The surface that this nanobody came to cover lay along a beta strand near the amino terminus of its target and spread to a second strand, nearby loops and one face of a helix. It mixed exposed backbone with hydrophobic and charged side chains. The target was HxsD, a His-Xaa-Ser system protein from Alphaproteobacteria, or possibly one domain of that protein. Every statement about binding here was drawn from computed structures, and neither the structures nor the outcomes were measured.

The target had this sequence: MTNLGGGIVVDFAEGLFAPEAFKRAAYALMARASVTIEPKDGWISCRLAPVGEQDLAALEADFRREVLDQDLRISTERDTEGVRNLILGLAFSRVGSDG

The starting nanobody, 120 residues long, had this one: QVKLQQSGGGLVQPGGSLRLSCAASESFPGVKSRGWYRQAPGNQRELVATITSDGIINYADSVKGRFTISRDNAKNTVYLQMNNLEPGDTAVYYCNLTVERSRPILSKYWGQGTQVTVSS

Residues were numbered straight along each chain, without an antibody numbering scheme. Each mutant carried a single substitution and was compared with the template, meaning the best design up to that point. The starting nanobody served as the first template, and it could not be placed on the target with confidence.

The first mutant changed tyrosine 109 to arginine, in the binder's third complementarity-determining region, CDR3, and predicted binding was reduced. An aromatic ring had given way to a flexible, positively charged side chain. Neither design settled into a reliable position, so the loss could not be traced to any contact.

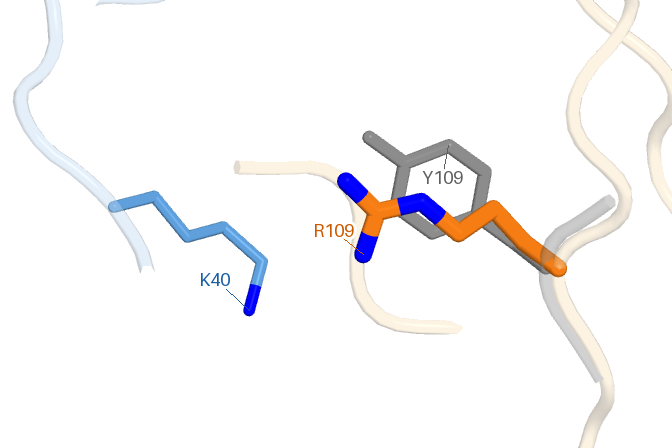
Tyrosine 109 to arginine is shown near target Lys40, with the old binder laid onto the new pose, the old side chain in gray, the new one in orange and target residues in blue. Only one of the repeated predictions is pictured each time, with dashes for its possible hydrogen bonds; only those that persist from model to model count as bonds in the text.

Changing arginine 101 to aspartate, also in CDR3, was predicted to be damaging. This substitution reversed the charge and shortened the side chain considerably. The binder's placement was uncertain both before and after, which left open whether charge or reach mattered.

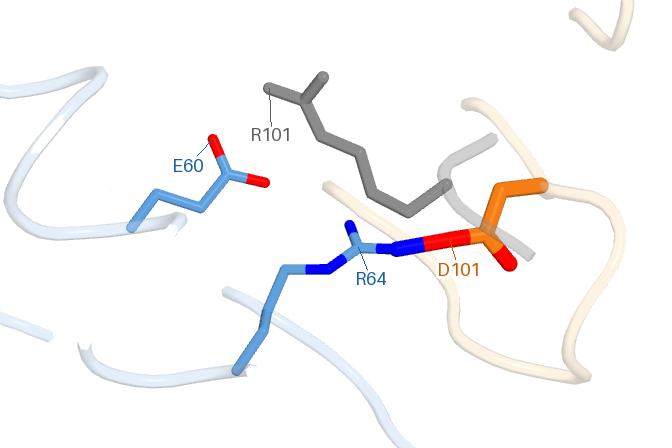
Arginine 101 to aspartate is shown with target Glu60 and Arg64.

With serine 107 to glutamate, predicted binding was reduced. A small hydroxyl side chain in CDR3 became a longer, acidic one, and the nanobody still lacked a well-defined site on the target.

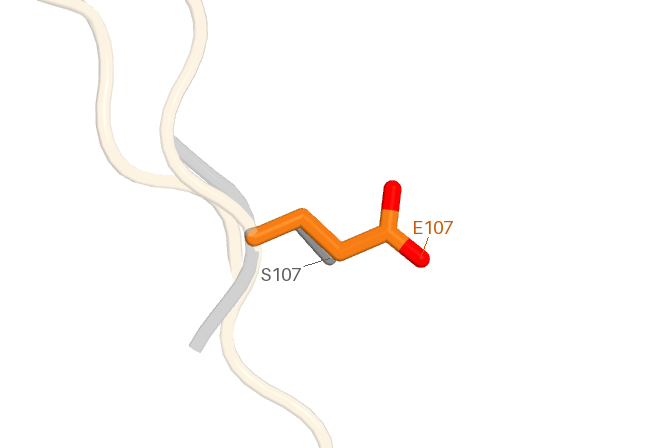
Serine 107 to glutamate is shown with the old binder laid onto the new pose and no target residue near enough to draw.

Next door, lysine 108 to tryptophan was predicted to be damaging. The substitution removed a positive charge and supplied a broad ring system, of the kind that often anchors an interface. Here no dependable arrangement emerged in which to look for a cause.

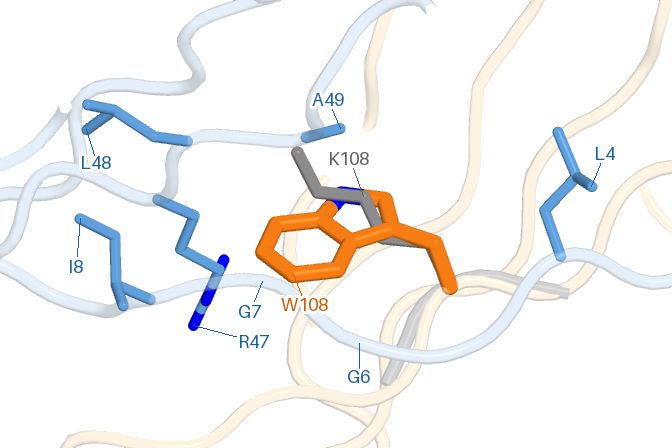
Lysine 108 to tryptophan is shown with the old binder laid onto the new pose, near target residues including Gly6, Gly7, Ile8 and Arg47.

Serine 107 to arginine reduced predicted binding, and the complex remained poorly defined. Both a negative and a positive replacement had now fared worse than serine. That hinted at a dislike of long or charged side chains at this position, although no contacts were available to support the idea.

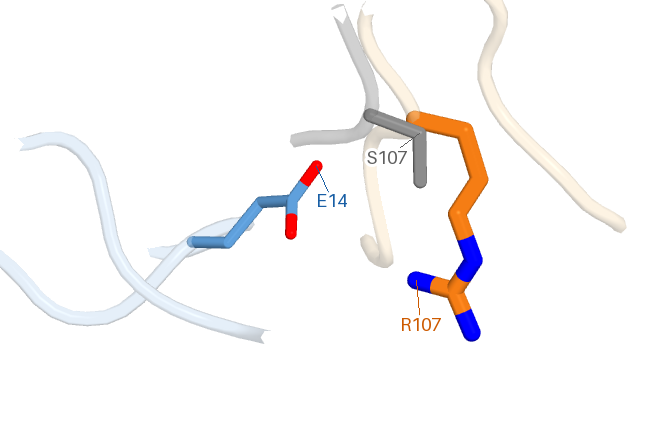
Serine 107 to arginine is shown near target Glu14, with the old binder laid onto the new pose.

For isoleucine 105 to arginine, the prediction was a damaging effect. CDR3 lost a branched hydrocarbon side chain and gained a charge that is costly to bury. With neither design docked convincingly, the structures did not explain the difference.

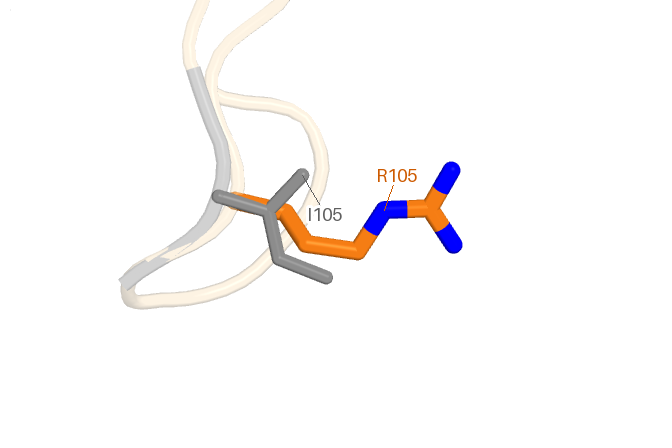
Isoleucine 105 to arginine is shown with the old binder laid onto the new pose and no target residue within drawing range.

Trimming tyrosine 109 to alanine reduced predicted binding. The placement was again unresolved, but alanine and arginine had both removed the ring and its hydroxyl, so something about tyrosine itself seemed useful.

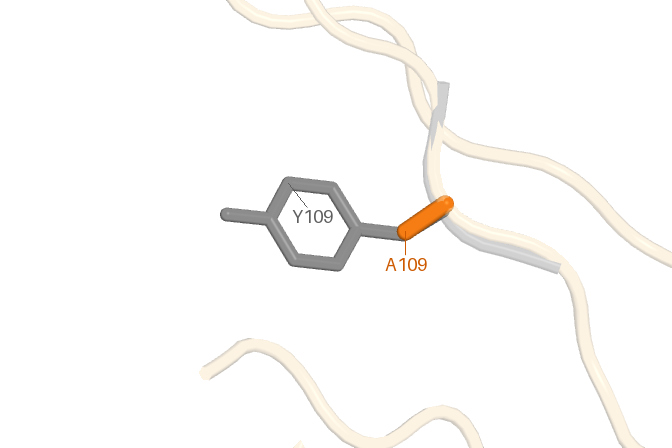
Tyrosine 109 to alanine is shown with the old binder laid onto the new pose and no target residue close by.

Leucine 106 to tryptophan, in CDR3, was predicted to be advantageous. With leucine the binder had found no reliable position, whereas now it had a defined one. Binder Trp106 rested against target Trp43, and its backbone formed a hydrogen bond with the backbone of target Asp11. The indole offered a wider, flatter surface than leucine, and its fit against another tryptophan may have helped hold the loop in register with the target's strand. This mutant became the template, and Trp106 was carried forward.

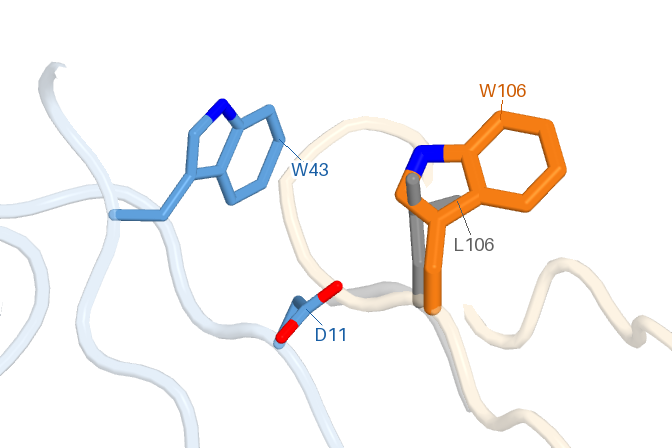
Leucine 106 to tryptophan is shown with target Asp11 and Trp43.

On that template, isoleucine 105 to tyrosine sharply reduced predicted binding. Binder Ile105 had nestled against target Phe12 and Leu16, a hydrophobic patch well suited to a compact aliphatic side chain. With tyrosine, the complex could no longer be modelled confidently. The ring may have been too long and rigid for the space, or its hydroxyl too polar. The earlier arginine was also longer and more polar than isoleucine, so the same reading fitted both substitutions.

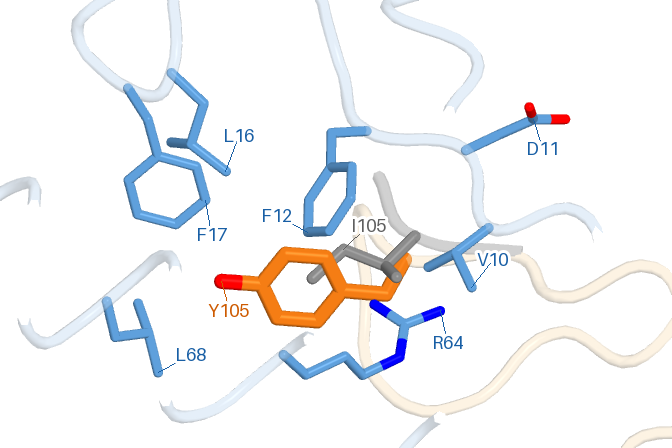
Isoleucine 105 to tyrosine is shown among target residues including Val10, Phe12, Leu16, Phe17 and Leu68.

Arginine 101 to lysine was predicted to be severely damaging. In the template, binder Arg101 lay against Glu60 and Arg64 on the target's helix, forming a salt bridge with the glutamate despite the like charge of Arg64 close by. Lysine kept the positive charge, yet the defined binding mode disappeared. Charge alone was therefore apparently insufficient. Arginine's reach and its flat guanidinium group, which can donate hydrogen bonds to a carboxylate while lying alongside another arginine, may have been what counted. Both lysine and the earlier aspartate lacked those features.

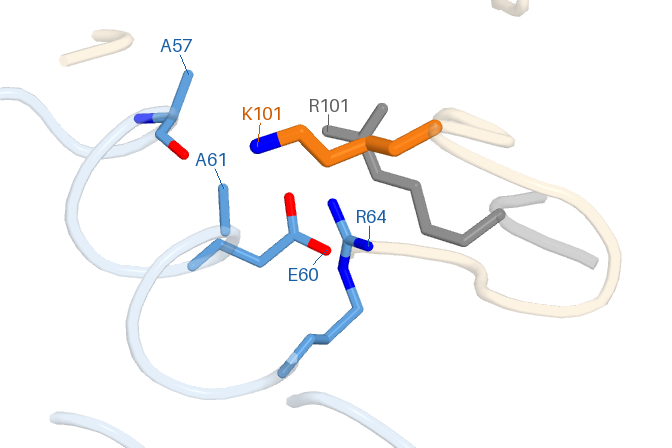
Arginine 101 to lysine is shown with target Ala57, Glu60, Ala61 and Arg64, the mutant laid onto the template's pose.

Tyrosine 109 to arginine, now made in the presence of Trp106, caused a large reduction in predicted binding. This time the template showed what the tyrosine had been doing. Binder Tyr109 touched Ile8 on the target's strand and Leu56, Ala57 and Glu60 on its helix, and it was hydrogen-bonded to Glu60. Arginine could in principle have paired with that glutamate, but the mutant had no trustworthy placement. A flexible, charged chain was probably a poor substitute for a ring in such largely nonpolar surroundings.

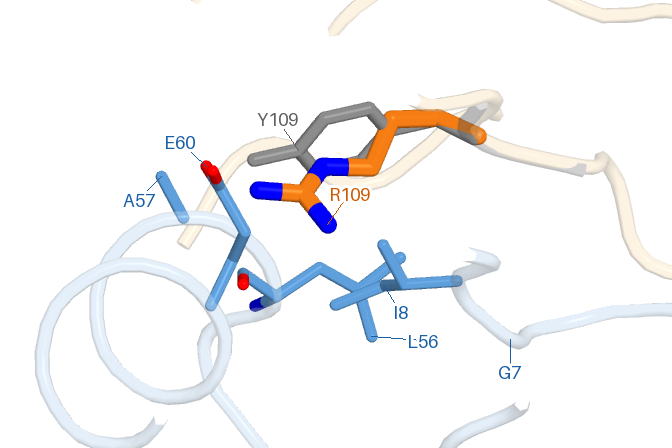
Tyrosine 109 to arginine is shown with target Gly7, Ile8, Leu56, Ala57 and Glu60, the mutant laid onto the template's pose.

Replacing tyrosine 109 with glycine was predicted to be highly damaging. Nothing remained of the side chain that had spanned target Ile8 and the helix or bonded to Glu60, and the binder's position again became uncertain. Glycine may also have loosened the backbone. The simplest inference covering arginine, alanine and glycine, however, was that the site needed the ring's shape, perhaps together with its hydroxyl.

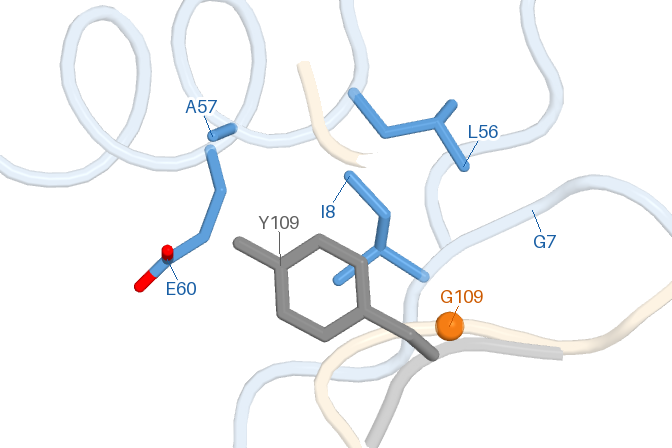
Tyrosine 109 to glycine is shown with target Gly7, Ile8, Leu56, Ala57 and Glu60, the mutant laid onto the template's pose.

With glutamate 100 to glutamine, predicted binding was greatly improved. Neither side chain at this CDR3 position made a persistent contact with the target, and the one change noted elsewhere was that binder Arg101 no longer packed against target Glu60, although their salt bridge remained. The contacts thus did not account for the gain. Glutamine kept nearly the same shape while dropping the negative charge, which might have eased repulsion from acidic target residues or altered the loop's preferred conformation, but both ideas were conjecture. The mutant, carrying Gln100 and Trp106, became the template.

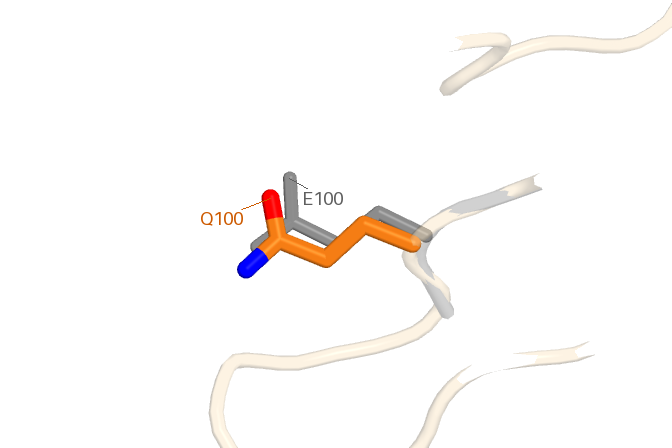
Glutamate 100 to glutamine is shown with no target residue near enough to draw.

Proline 104 to tyrosine improved predicted binding. In CDR3, binder Pro104 had made a backbone hydrogen bond with target Ala13 and leaned on Leu16. Tyrosine preserved both interactions and also packed against Ala13. The larger ring probably covered more of the nonpolar surface where the target's strand ran into a loop, without disturbing the backbone pairing. Tyr104 joined Gln100 and Trp106 in the new template.

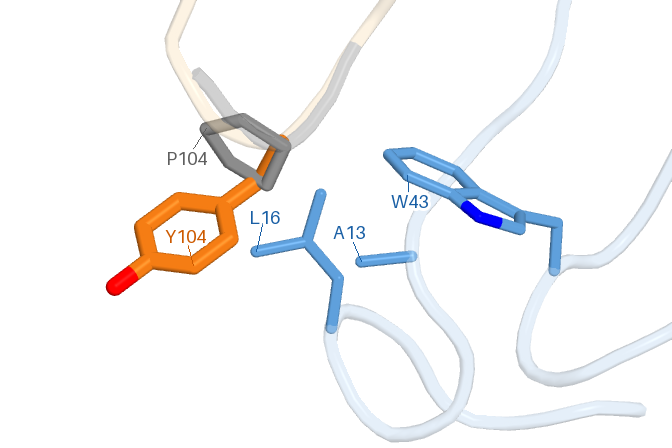
Proline 104 to tyrosine is shown with target Ala13, Leu16 and Trp43.

In CDR1, proline 29 to serine left predicted binding essentially unchanged. Neither residue engaged the target consistently. Elsewhere, binder Tyr94 picked up a contact with target Gly5, but this brought no clear benefit, and the template kept its proline.

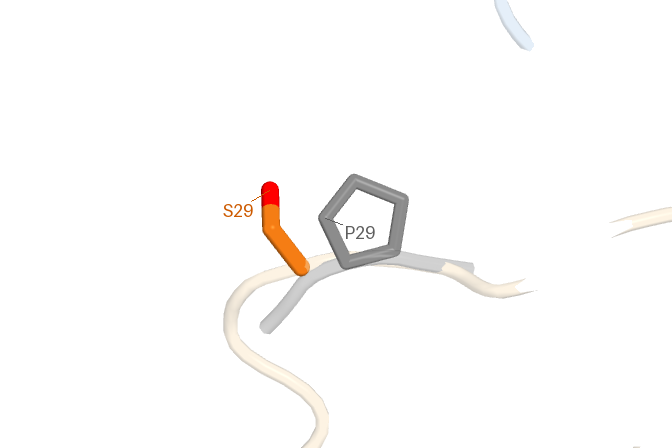
Proline 29 to serine is shown with no target residue within drawing range.

Serine 33 to lysine, also in CDR1, was predicted to be tolerated, with no clear gain or loss. The position made no lasting contact with the target in either form, so the added length and charge presumably had little to act on. The substitution was not carried forward.

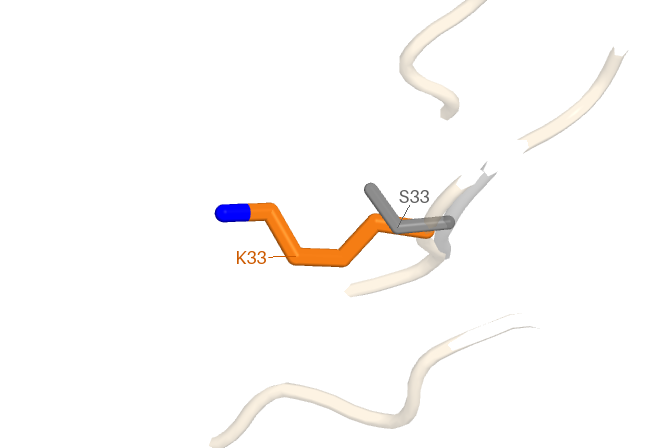
Serine 33 to lysine is shown with no target residue close by.

When CDR2 was altered by changing aspartate 54 to glycine, predicted binding was about the same. Neither residue was in steady contact with the target. Removing a negative charge here did not reproduce the gain seen at position 100, which suggested that lowering the binder's acidity was not sufficient in itself. The template stayed as it was.

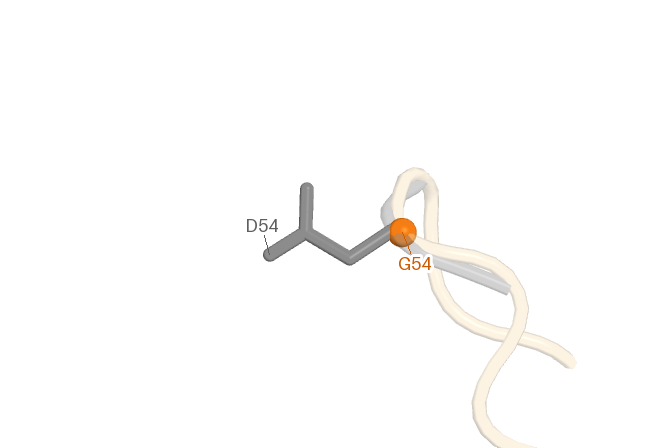
Aspartate 54 to glycine is shown with no target residue near enough to draw.

The best design overall combined glutamate 100 to glutamine, proline 104 to tyrosine and leucine 106 to tryptophan. Its predicted binding was greatly improved over that of the starting nanobody, and its interface was modelled with confidence.

Its sequence was: QVKLQQSGGGLVQPGGSLRLSCAASESFPGVKSRGWYRQAPGNQRELVATITSDGIINYADSVKGRFTISRDNAKNTVYLQMNNLEPGDTAVYYCNLTVQRSRYIWSKYWGQGTQVTVSS

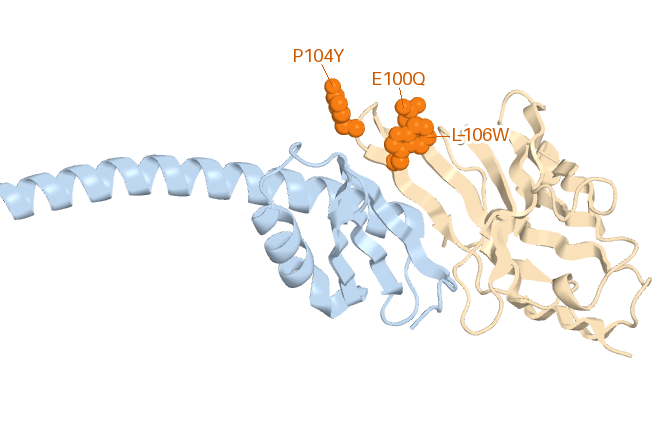
The whole final complex is shown with the target in pale blue, the binder in pale orange and the side chains that differ from the start as orange spheres.

What the predictions favored against this target was, above all, an extended stretch of binder that paired with the exposed strand. The backbones of binder Tyr104, Trp106, Lys108, Trp110 and Gly111 were hydrogen-bonded to those of target Ala13, Asp11, Val9, Gly7 and Gly6, respectively. The framework also reached the target through Gln1, which touched Asp55, and Val2, which lay against Ala57 and bonded to the backbone of Leu56.

Along that paired stretch, the predictions favored an aromatic ring at binder position 104 over target Ala13 and Leu16, a compact hydrophobic residue at 105 against Phe12 and Leu16, and tryptophan at 106 against Trp43. Tyrosine at 109 bridged Ile8 and the helix. Target Glu60 was the polar hub, taking a salt bridge from binder Arg101 and hydrogen bonds from Ser107 and Tyr109, while binder Lys108 paired with target Asp11. At position 100, neutral glutamine was preferred to glutamate, for reasons the contacts did not reveal.

The predictions argued against losing the ring at 109, putting a longer, more polar residue at 105, or replacing Arg101, even with lysine. Long charged residues at 107 and tryptophan at 108 were also disfavored, though these were tried only before the binder had a defined position. The substitutions tried in CDR1 and CDR2 made little difference, and the modelled interface rested chiefly on CDR3 and the framework residues just after it.